Scientist: The target is a Thoeris anti-defense 2-like domain-containing protein from Lactobacillaceae.

Its sequence is: MNFGKAIEALKQGYKVARKGWNGKNQYIQYIPSKILNKQLKHDEKYTFSDVLAIKTSNDVIQVGWLATQTDMLAQDWEILPAMAIN

The starting nanobody is: DVQLVESGGGLVQPGGSLRLSCAYSGSTEDLARVDWYRQAPGKERELVAGIRLKEDSSADSTNYADSVKGRFTISRDSAKNTVYLQMNSLKPEDTAVYYCNAVVYEGPFIQDYWGQGTQVTVSS

Structure prediction before any mutation:
């Protein structure tokens, strides 16, 4: 699917990845501000907006994923099923 | 931890109907969505239908694969902690193992939980 469809899927709460990442165990996710703001103390000066994050192949969640032009023009986006069958 | 139990699979003739159930339990207070996937022999697992859960269940939103639009309906009974997949006008190509998947926020992390699957067979 194209990048526009990938963004729609992210807003629905799906994980998405490019087929060209070749099983790097890497994906993009949408995190609602409500979820992030639950982690703040009551006296915090700032709050989170809604964000996109990338789960990297090194198992780091990087909040604030930056799509490249190549990512935006890609047509190999796919929704990731959670793959644990036993 | 979240546990999922699928039920309602079986053998049905073409044009028939089945209702699948996915009962969820455990730590579900930040359950974001429940999805149905299916996997036919020799094929990749595919998304069939999904429901994004809201605190107000009247605000739930649904999405469907093009191949099942107009035939399948996903719904939720929050009092029973259960998501349903009503499958009407079943075709032989709908034959697959159907899996329920729950997506849960655990702090800033998303975790996925799967059921064991239920077999649906559509044949004359």
């Amino acid at each position: 699917m194209n990048f526009g469809k990938a963004i729609e899927a992210l807003k629905q709460g799906y994980k998405v990845a490019r087929k060209g990442w070749n099983g790097k165990n890497q994906y993009i996710q949408y995190i609602p501000s409500k979820i992030l703001n639950k982690q703040l103390k009551h006296d915090e000066k700032y709050t989170f907006s809604d964000v996109l994050a990338i789960k990297t192949s090194n198992d780091v969640i990087q909040v604030g994923w930056l799509a490249t032009q190549t990512d935006m023009l890609a047509q190999d986006w796919e929704i990731l099923p959670a793959m644990a069958i036993n | 931890d979240v546990q999922l139990v699928e039920s309602g699979g079986g053998l049905v003739q073409p044009g028939g109907s089945l209702r699948l159930s996915c009962a969820y339990s455990g730590s579900t207070e930040d359950l974001a969505r429940v999805d149905w996937y299916r996997q036919a022999p020799g094929k990749e697992r595919e998304l069939v239908a999904g429901i994004r859960l809201k605190e107000d269940s009247s605000a739930d939103s649904t999405n469907y694969a093009d191949s099942v639009k107009g035939r399948f309906t996903i719904s939720r009974d929050s009092a029973k902690n259960t998501v349903y997949l009503q499958m009407n006008s079943l075709k032989p190509e709908d034959t697959a193992v159907y899996y329920c998947n729950a997506v849960v926020y655990e702090g800033p992390f998303i975790q996925d939980y799967w059921g064991q699957g239920t077999q649906v067979t559509v044949s004359s």

Colleague: Every structure and binding outcome here is computed by a model, not measured.

Scientist: With each chain numbered sequentially, the binder's R52, in CDR2, hydrogen-bonds to the target's K11 backbone and lies against Q12. Does R52→L make a better predicted binder?

Colleague: No, it's about the same, so arginine stays. Leucine still meets Q12 but loses the hydrogen bond, which apparently contributes little.

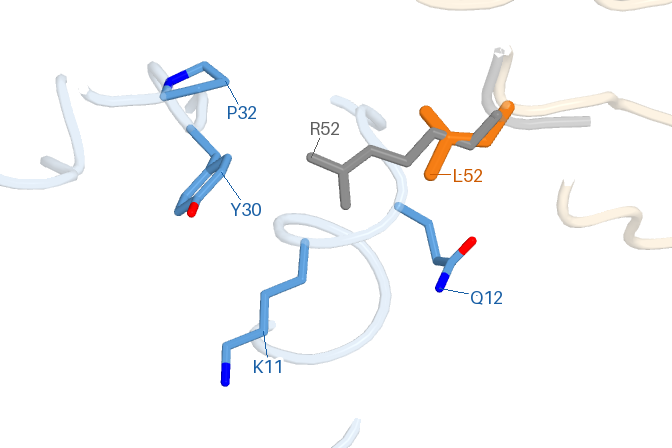
R52→L, with the old side chain gray, the new one orange, and target residues K11, Q12, Y30 and P32 blue. These views use one predicted model apiece and draw its polar contacts as dashes; only those that persist from model to model count as bonds in the text.

Scientist: In CDR3, Y105 hydrogen-bonds to the target's Y30 backbone and rests on P32 and I35. Is Y105→L predicted to be beneficial, detrimental or neutral?

Colleague: Detrimental, so it is dropped. The mutant can't be placed reliably on the target, but leucine plausibly misses tyrosine's hydroxyl and broad ring.

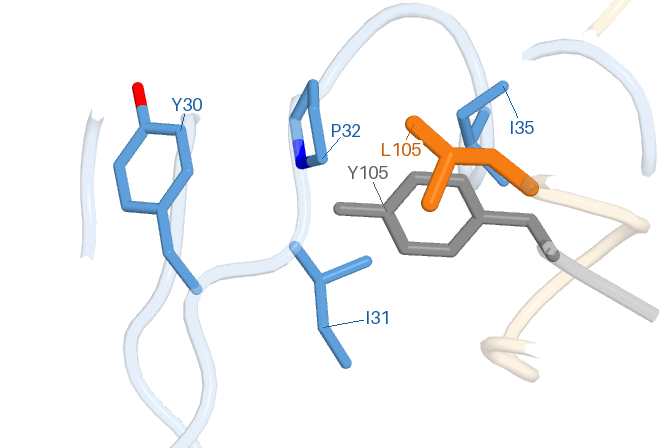
Y105→L beside target residues Y30, I31, P32 and I35.

Scientist: CDR3's I110 sits against the target's K15 and Q29. I'm curious whether I110→V holds the target more firmly in the model.

Colleague: No, about as firmly, and isoleucine stays. Valine reaches the same residues, so the extra methyl group seems dispensable.

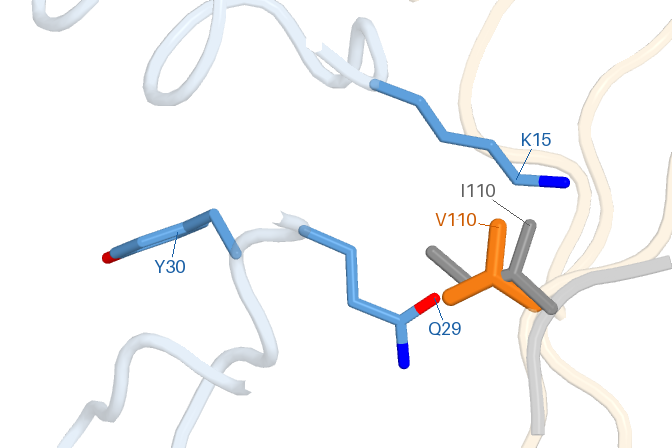
I110→V with target residues K15, Q29 and Y30.

Scientist: P108, in the same loop, only grazes the target's Q29, I31 and L36. Does P108→L improve predicted binding?

Colleague: Yes, and it enters the parent sequence. L108 nestles against the target's L36, Q39 and L40, and its backbone hydrogen-bonds to Q29. Leucine probably fills this largely hydrophobic patch better, while removing proline frees the backbone.

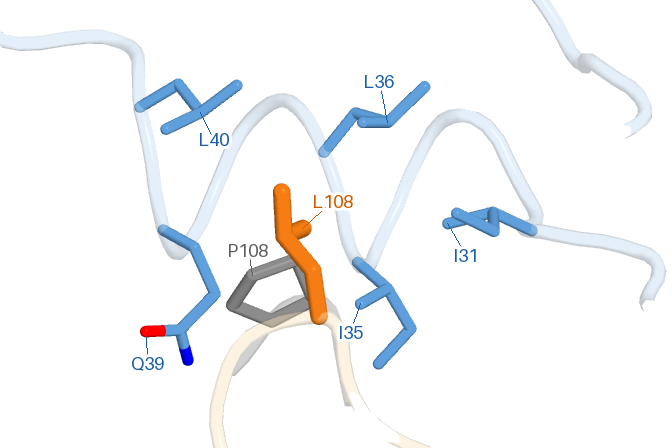
P108→L with target residues I31, L36, Q39 and L40.

Scientist: Next door, F109 leans on the target's I61. Choose one label for the F109→V prediction: beneficial, detrimental or neutral.

Colleague: Neutral, so phenylalanine remains. Valine merely brushes Q29 and I61. Elsewhere, binder L108 gains contact with target I31, while binder N63 loses its packing against target Y14, so the changes may offset.

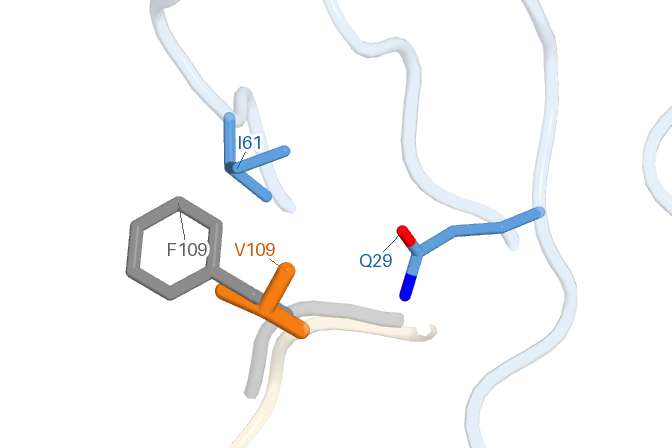
F109→V near target residues Q29 and I61.

Scientist: Back to I110, against the target's K15 and Q29. Is I110→L expected to bind more firmly than the parent sequence?

Colleague: Yes, more firmly, and it carries forward. Leucine keeps those contacts and adds a backbone hydrogen bond to K15. The binder's Y99 and L108 also pick up the target's I85 and I31, respectively. Branching farther from the backbone than in isoleucine or valine may let the loop settle better.

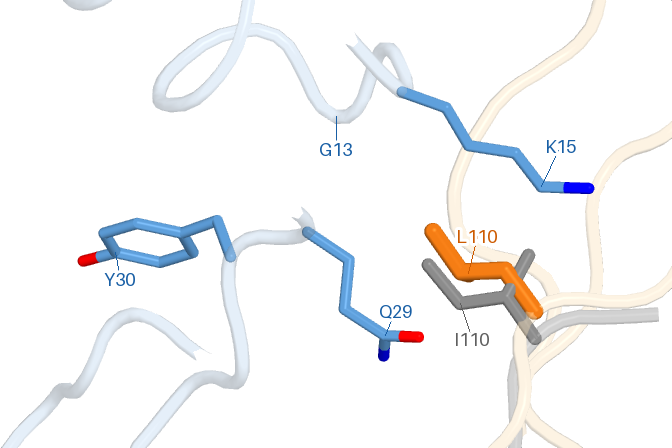
I110→L with target residues G13, K15, Q29 and Y30.

Scientist: CDR3's N101 hardly reaches the target's A82. Does N101→V make a better binder in the model?

Colleague: No, it's much the same and isn't kept. Valine hardly reaches A82 either. Binder Y37 and D112 gain hydrogen bonds to the target's backbone, but D112 loses its salt bridge to target K15, perhaps an even trade.

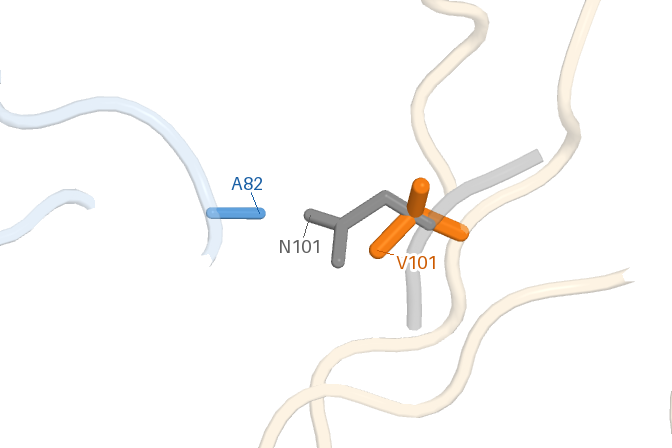
N101→V near target residue A82.

Scientist: V103, also in CDR3, skims the target's G13. Is the computed effect of V103→L beneficial, detrimental or neutral?

Colleague: Beneficial, so it joins the parent sequence. Leucine reaches the target's Y14, and its extra length probably buries more of that ring. Binder L110 also gains a backbone hydrogen bond to target Q29, and binder W114 meets target P81.

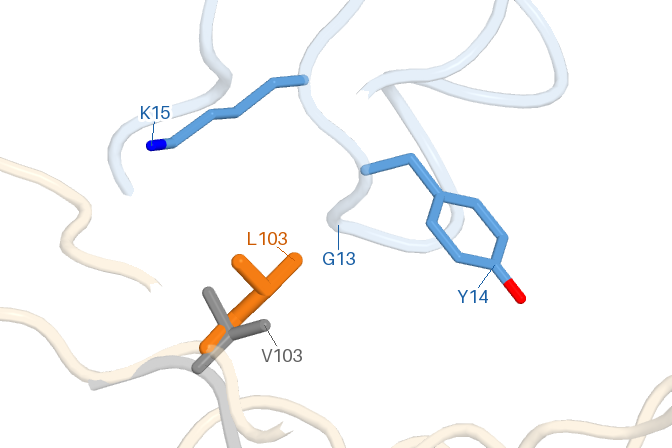
V103→L with target residues G13, Y14 and K15.

Scientist: CDR3's D112 forms a salt bridge with the target's K15. I'd like to know whether D112→T tightens predicted binding.

Colleague: No, it's about as tight, and aspartate stays. Threonine hydrogen-bonds to K15, suggesting that an uncharged polar partner suffices.

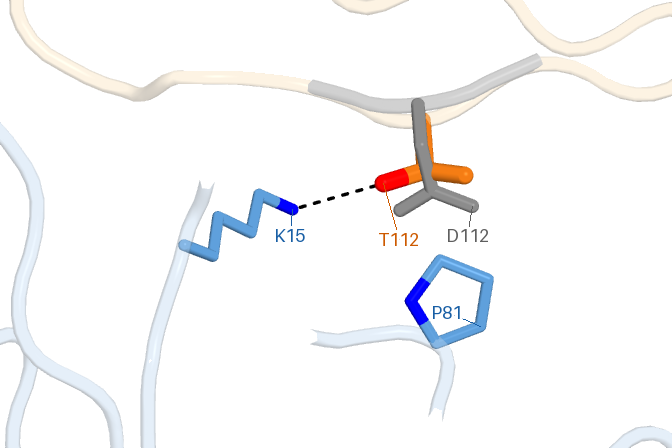
D112→T beside target residues K15 and P81.

Scientist: The binder's L110 now has both packing and backbone hydrogen bonds with the target's K15 and Q29. Does L110→T give a better predicted binder?

Colleague: No, a far worse one, so leucine stays. Threonine hydrogen-bonds to K15 but loses leucine's contacts, and the binder's L103 and D112 give up their hold on target Y14 and K15. A small polar residue probably can't seat the loop.

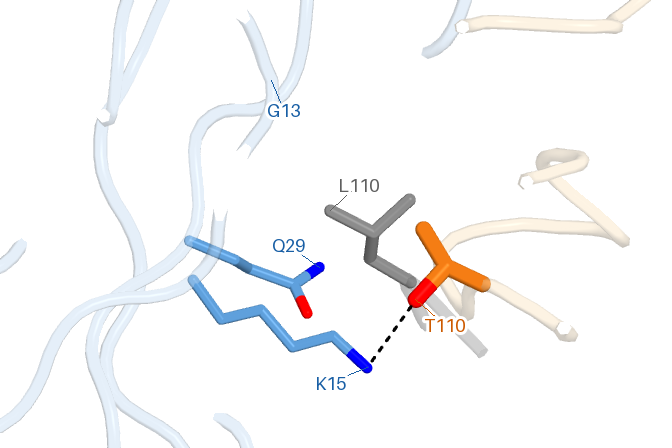
L110→T with target residues G13, K15 and Q29.

Scientist: Take that same leucine on the target's K15 and Q29. Which label does the model give L110→W: beneficial, detrimental or neutral?

Colleague: Strongly detrimental, and it is discarded. Tryptophan lies against the target's G13 and Y30 instead, and the backbone hydrogen bonds from binder positions 108 and 110 disappear. Its bulk likely displaces the loop, so being hydrophobic isn't enough.

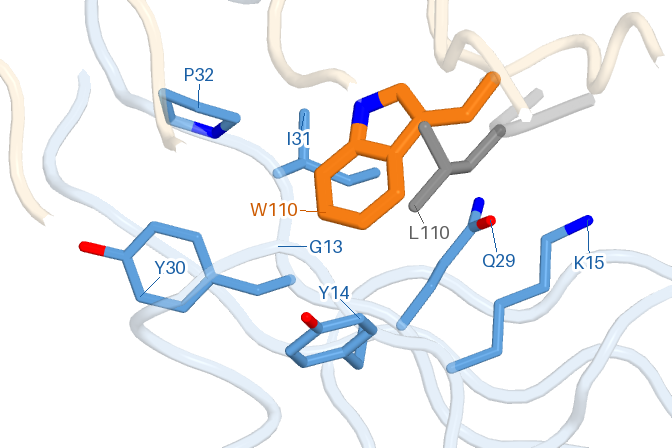
L110→W with target residues G13, Y14, K15, Q29 and Y30.

Scientist: In CDR1, R33 covers the target's G13 and Y14, hydrogen-bonding to Y14 and the Q12 backbone. I wonder whether R33→W is predicted to bind more firmly.

Colleague: No, far less firmly, so arginine remains. No dependable bound arrangement emerges, but a rigid indole presumably can't reproduce arginine's flexible reach and hydrogen bonding.

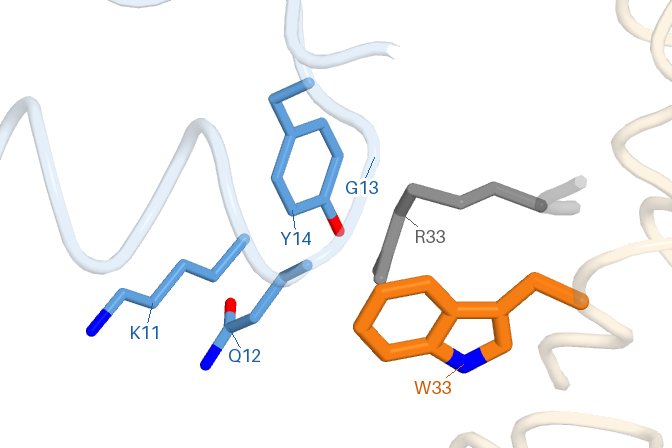
R33→W beside target residues K11, Q12, G13 and Y14.

Scientist: The binder's R52 still touches the target's Q12 and bonds to the K11 backbone. Does R52→L improve predicted binding in the current parent sequence?

Colleague: No, it makes little difference and isn't adopted. Again leucine keeps only the Q12 contact, so the hydrogen bond looks dispensable in this background too.

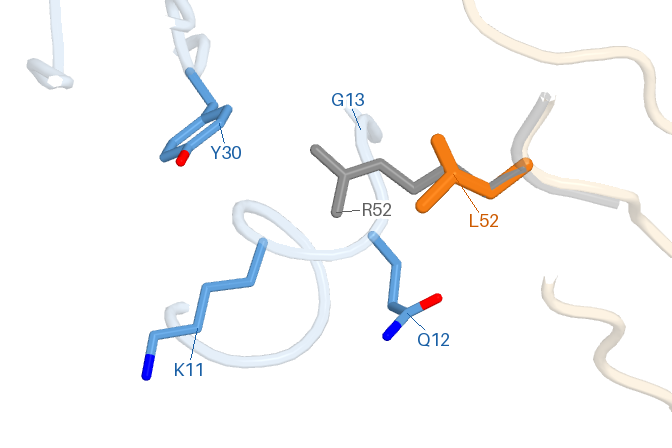
R52→L with target residues K11, Q12, G13 and Y30.

Scientist: Return to the binder's D112 and its salt bridge to target K15. Is D112→N modelled as beneficial, detrimental or neutral?

Colleague: Neutral, leaving the parent sequence unchanged. Asparagine hydrogen-bonds to K15 and touches the target's P81. As with threonine, the negative charge appears optional.

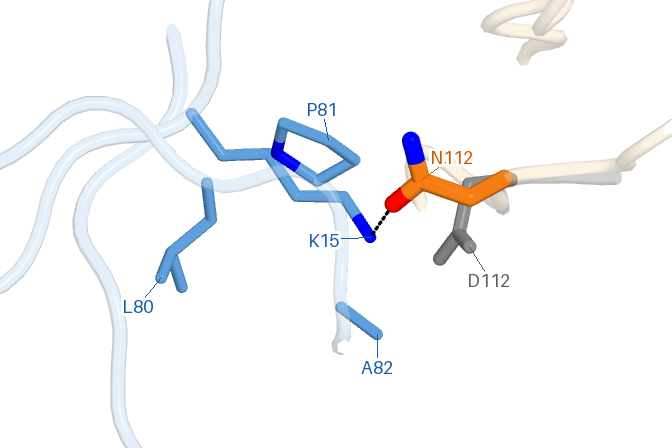
D112→N with target residues K15, L80, P81 and A82.

Scientist: CDR3's G107 makes only glancing contact with the target's I35 and Q39. I'm curious whether G107→W gives a firmer predicted hold.

Colleague: No, about as firm, so glycine stays. Tryptophan rests on the target's Q39 and L40, while binder L108 trades target I31 for L40. That rearrangement may cancel any benefit from the added surface.

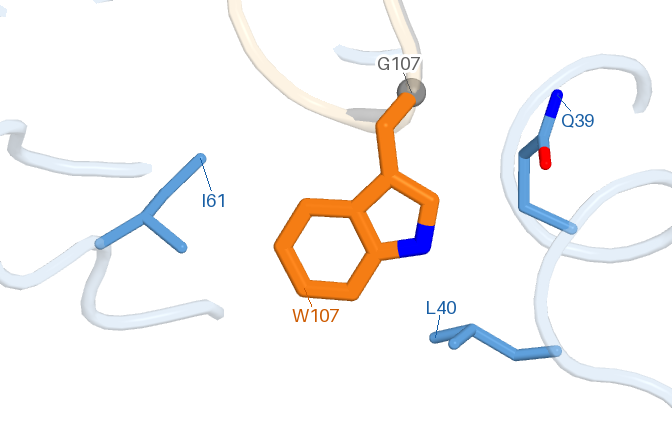
G107→W near target residues Q39, L40 and I61.

Scientist: Consider binder R33 again, spanning the target's Q12, G13 and Y14. Does R33→S make a better binder in the model?

Colleague: No, a much worse one, and it is dropped. Serine makes no lasting contact with the target and is probably too short. Together with tryptophan, that suggests arginine's combination of length and polar tip matters.

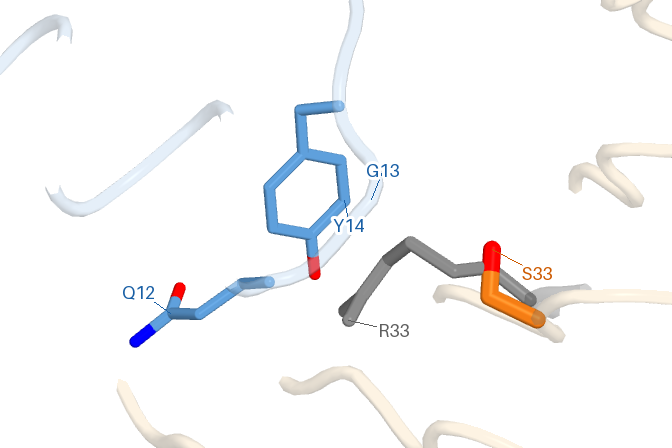
R33→S with target residues Q12, G13 and Y14.

Scientist: G50, in CDR2, just brushes the target's Y14. Choose a predicted label for G50→E: beneficial, detrimental or neutral.

Colleague: Severely detrimental, so glycine is retained. There is no trustworthy structure to explain it, but glutamate may crowd Y14 or bury a charge beside it.

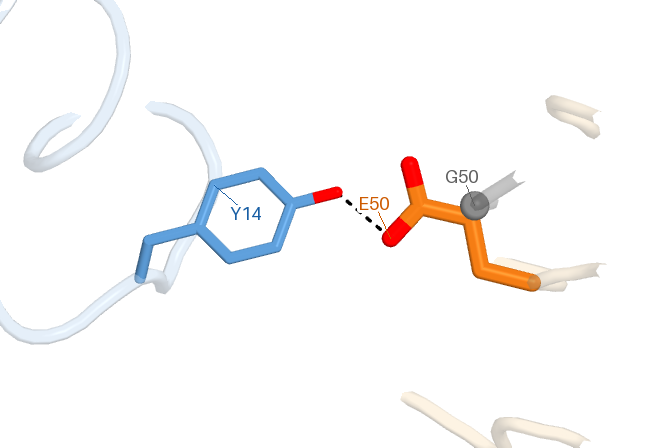
G50→E beside target residue Y14.

Scientist: Which design comes out best overall?

Colleague: The one carrying P108→L + I110→L + V103→L. It is predicted to bind far better than the starting nanobody, with moderate confidence in the modelled interface.

Its sequence is: DVQLVESGGGLVQPGGSLRLSCAYSGSTEDLARVDWYRQAPGKERELVAGIRLKEDSSADSTNYADSVKGRFTISRDSAKNTVYLQMNSLKPEDTAVYYCNALVYEGLFLQDYWGQGTQVTVSS

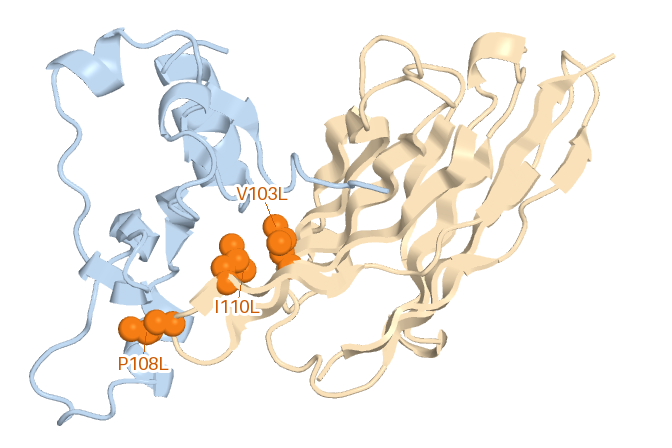
The final complex, with the target pale blue, the binder pale orange, and the substituted side chains L103, L108 and L110 as orange spheres.

Scientist: What does this target want from a binder?

Colleague: The predictions favor surrounding the target's Y14 with hydrogen bonds from binder R33, D35 and N63 and nonpolar contact from L47 and L103. Of these, only 33 and 103 are probed by substitution, preferring arginine and leucine.

Along CDR3, they favor tyrosine at 105 for the target's Y30 backbone and P32, leucine at 108 for the patch around I31 and L36, and a medium-sized aliphatic residue at 110, preferably leucine, against K15 and Q29. Position 112 accepts charged or neutral polar partners for K15, and positions 52, 101, 107 and 109 tolerate the substitutions tried without gaining.

They argue against leucine at 105 and, most strongly, against replacing R33, putting a small polar or bulky aromatic residue at 110, or introducing glutamate at 50.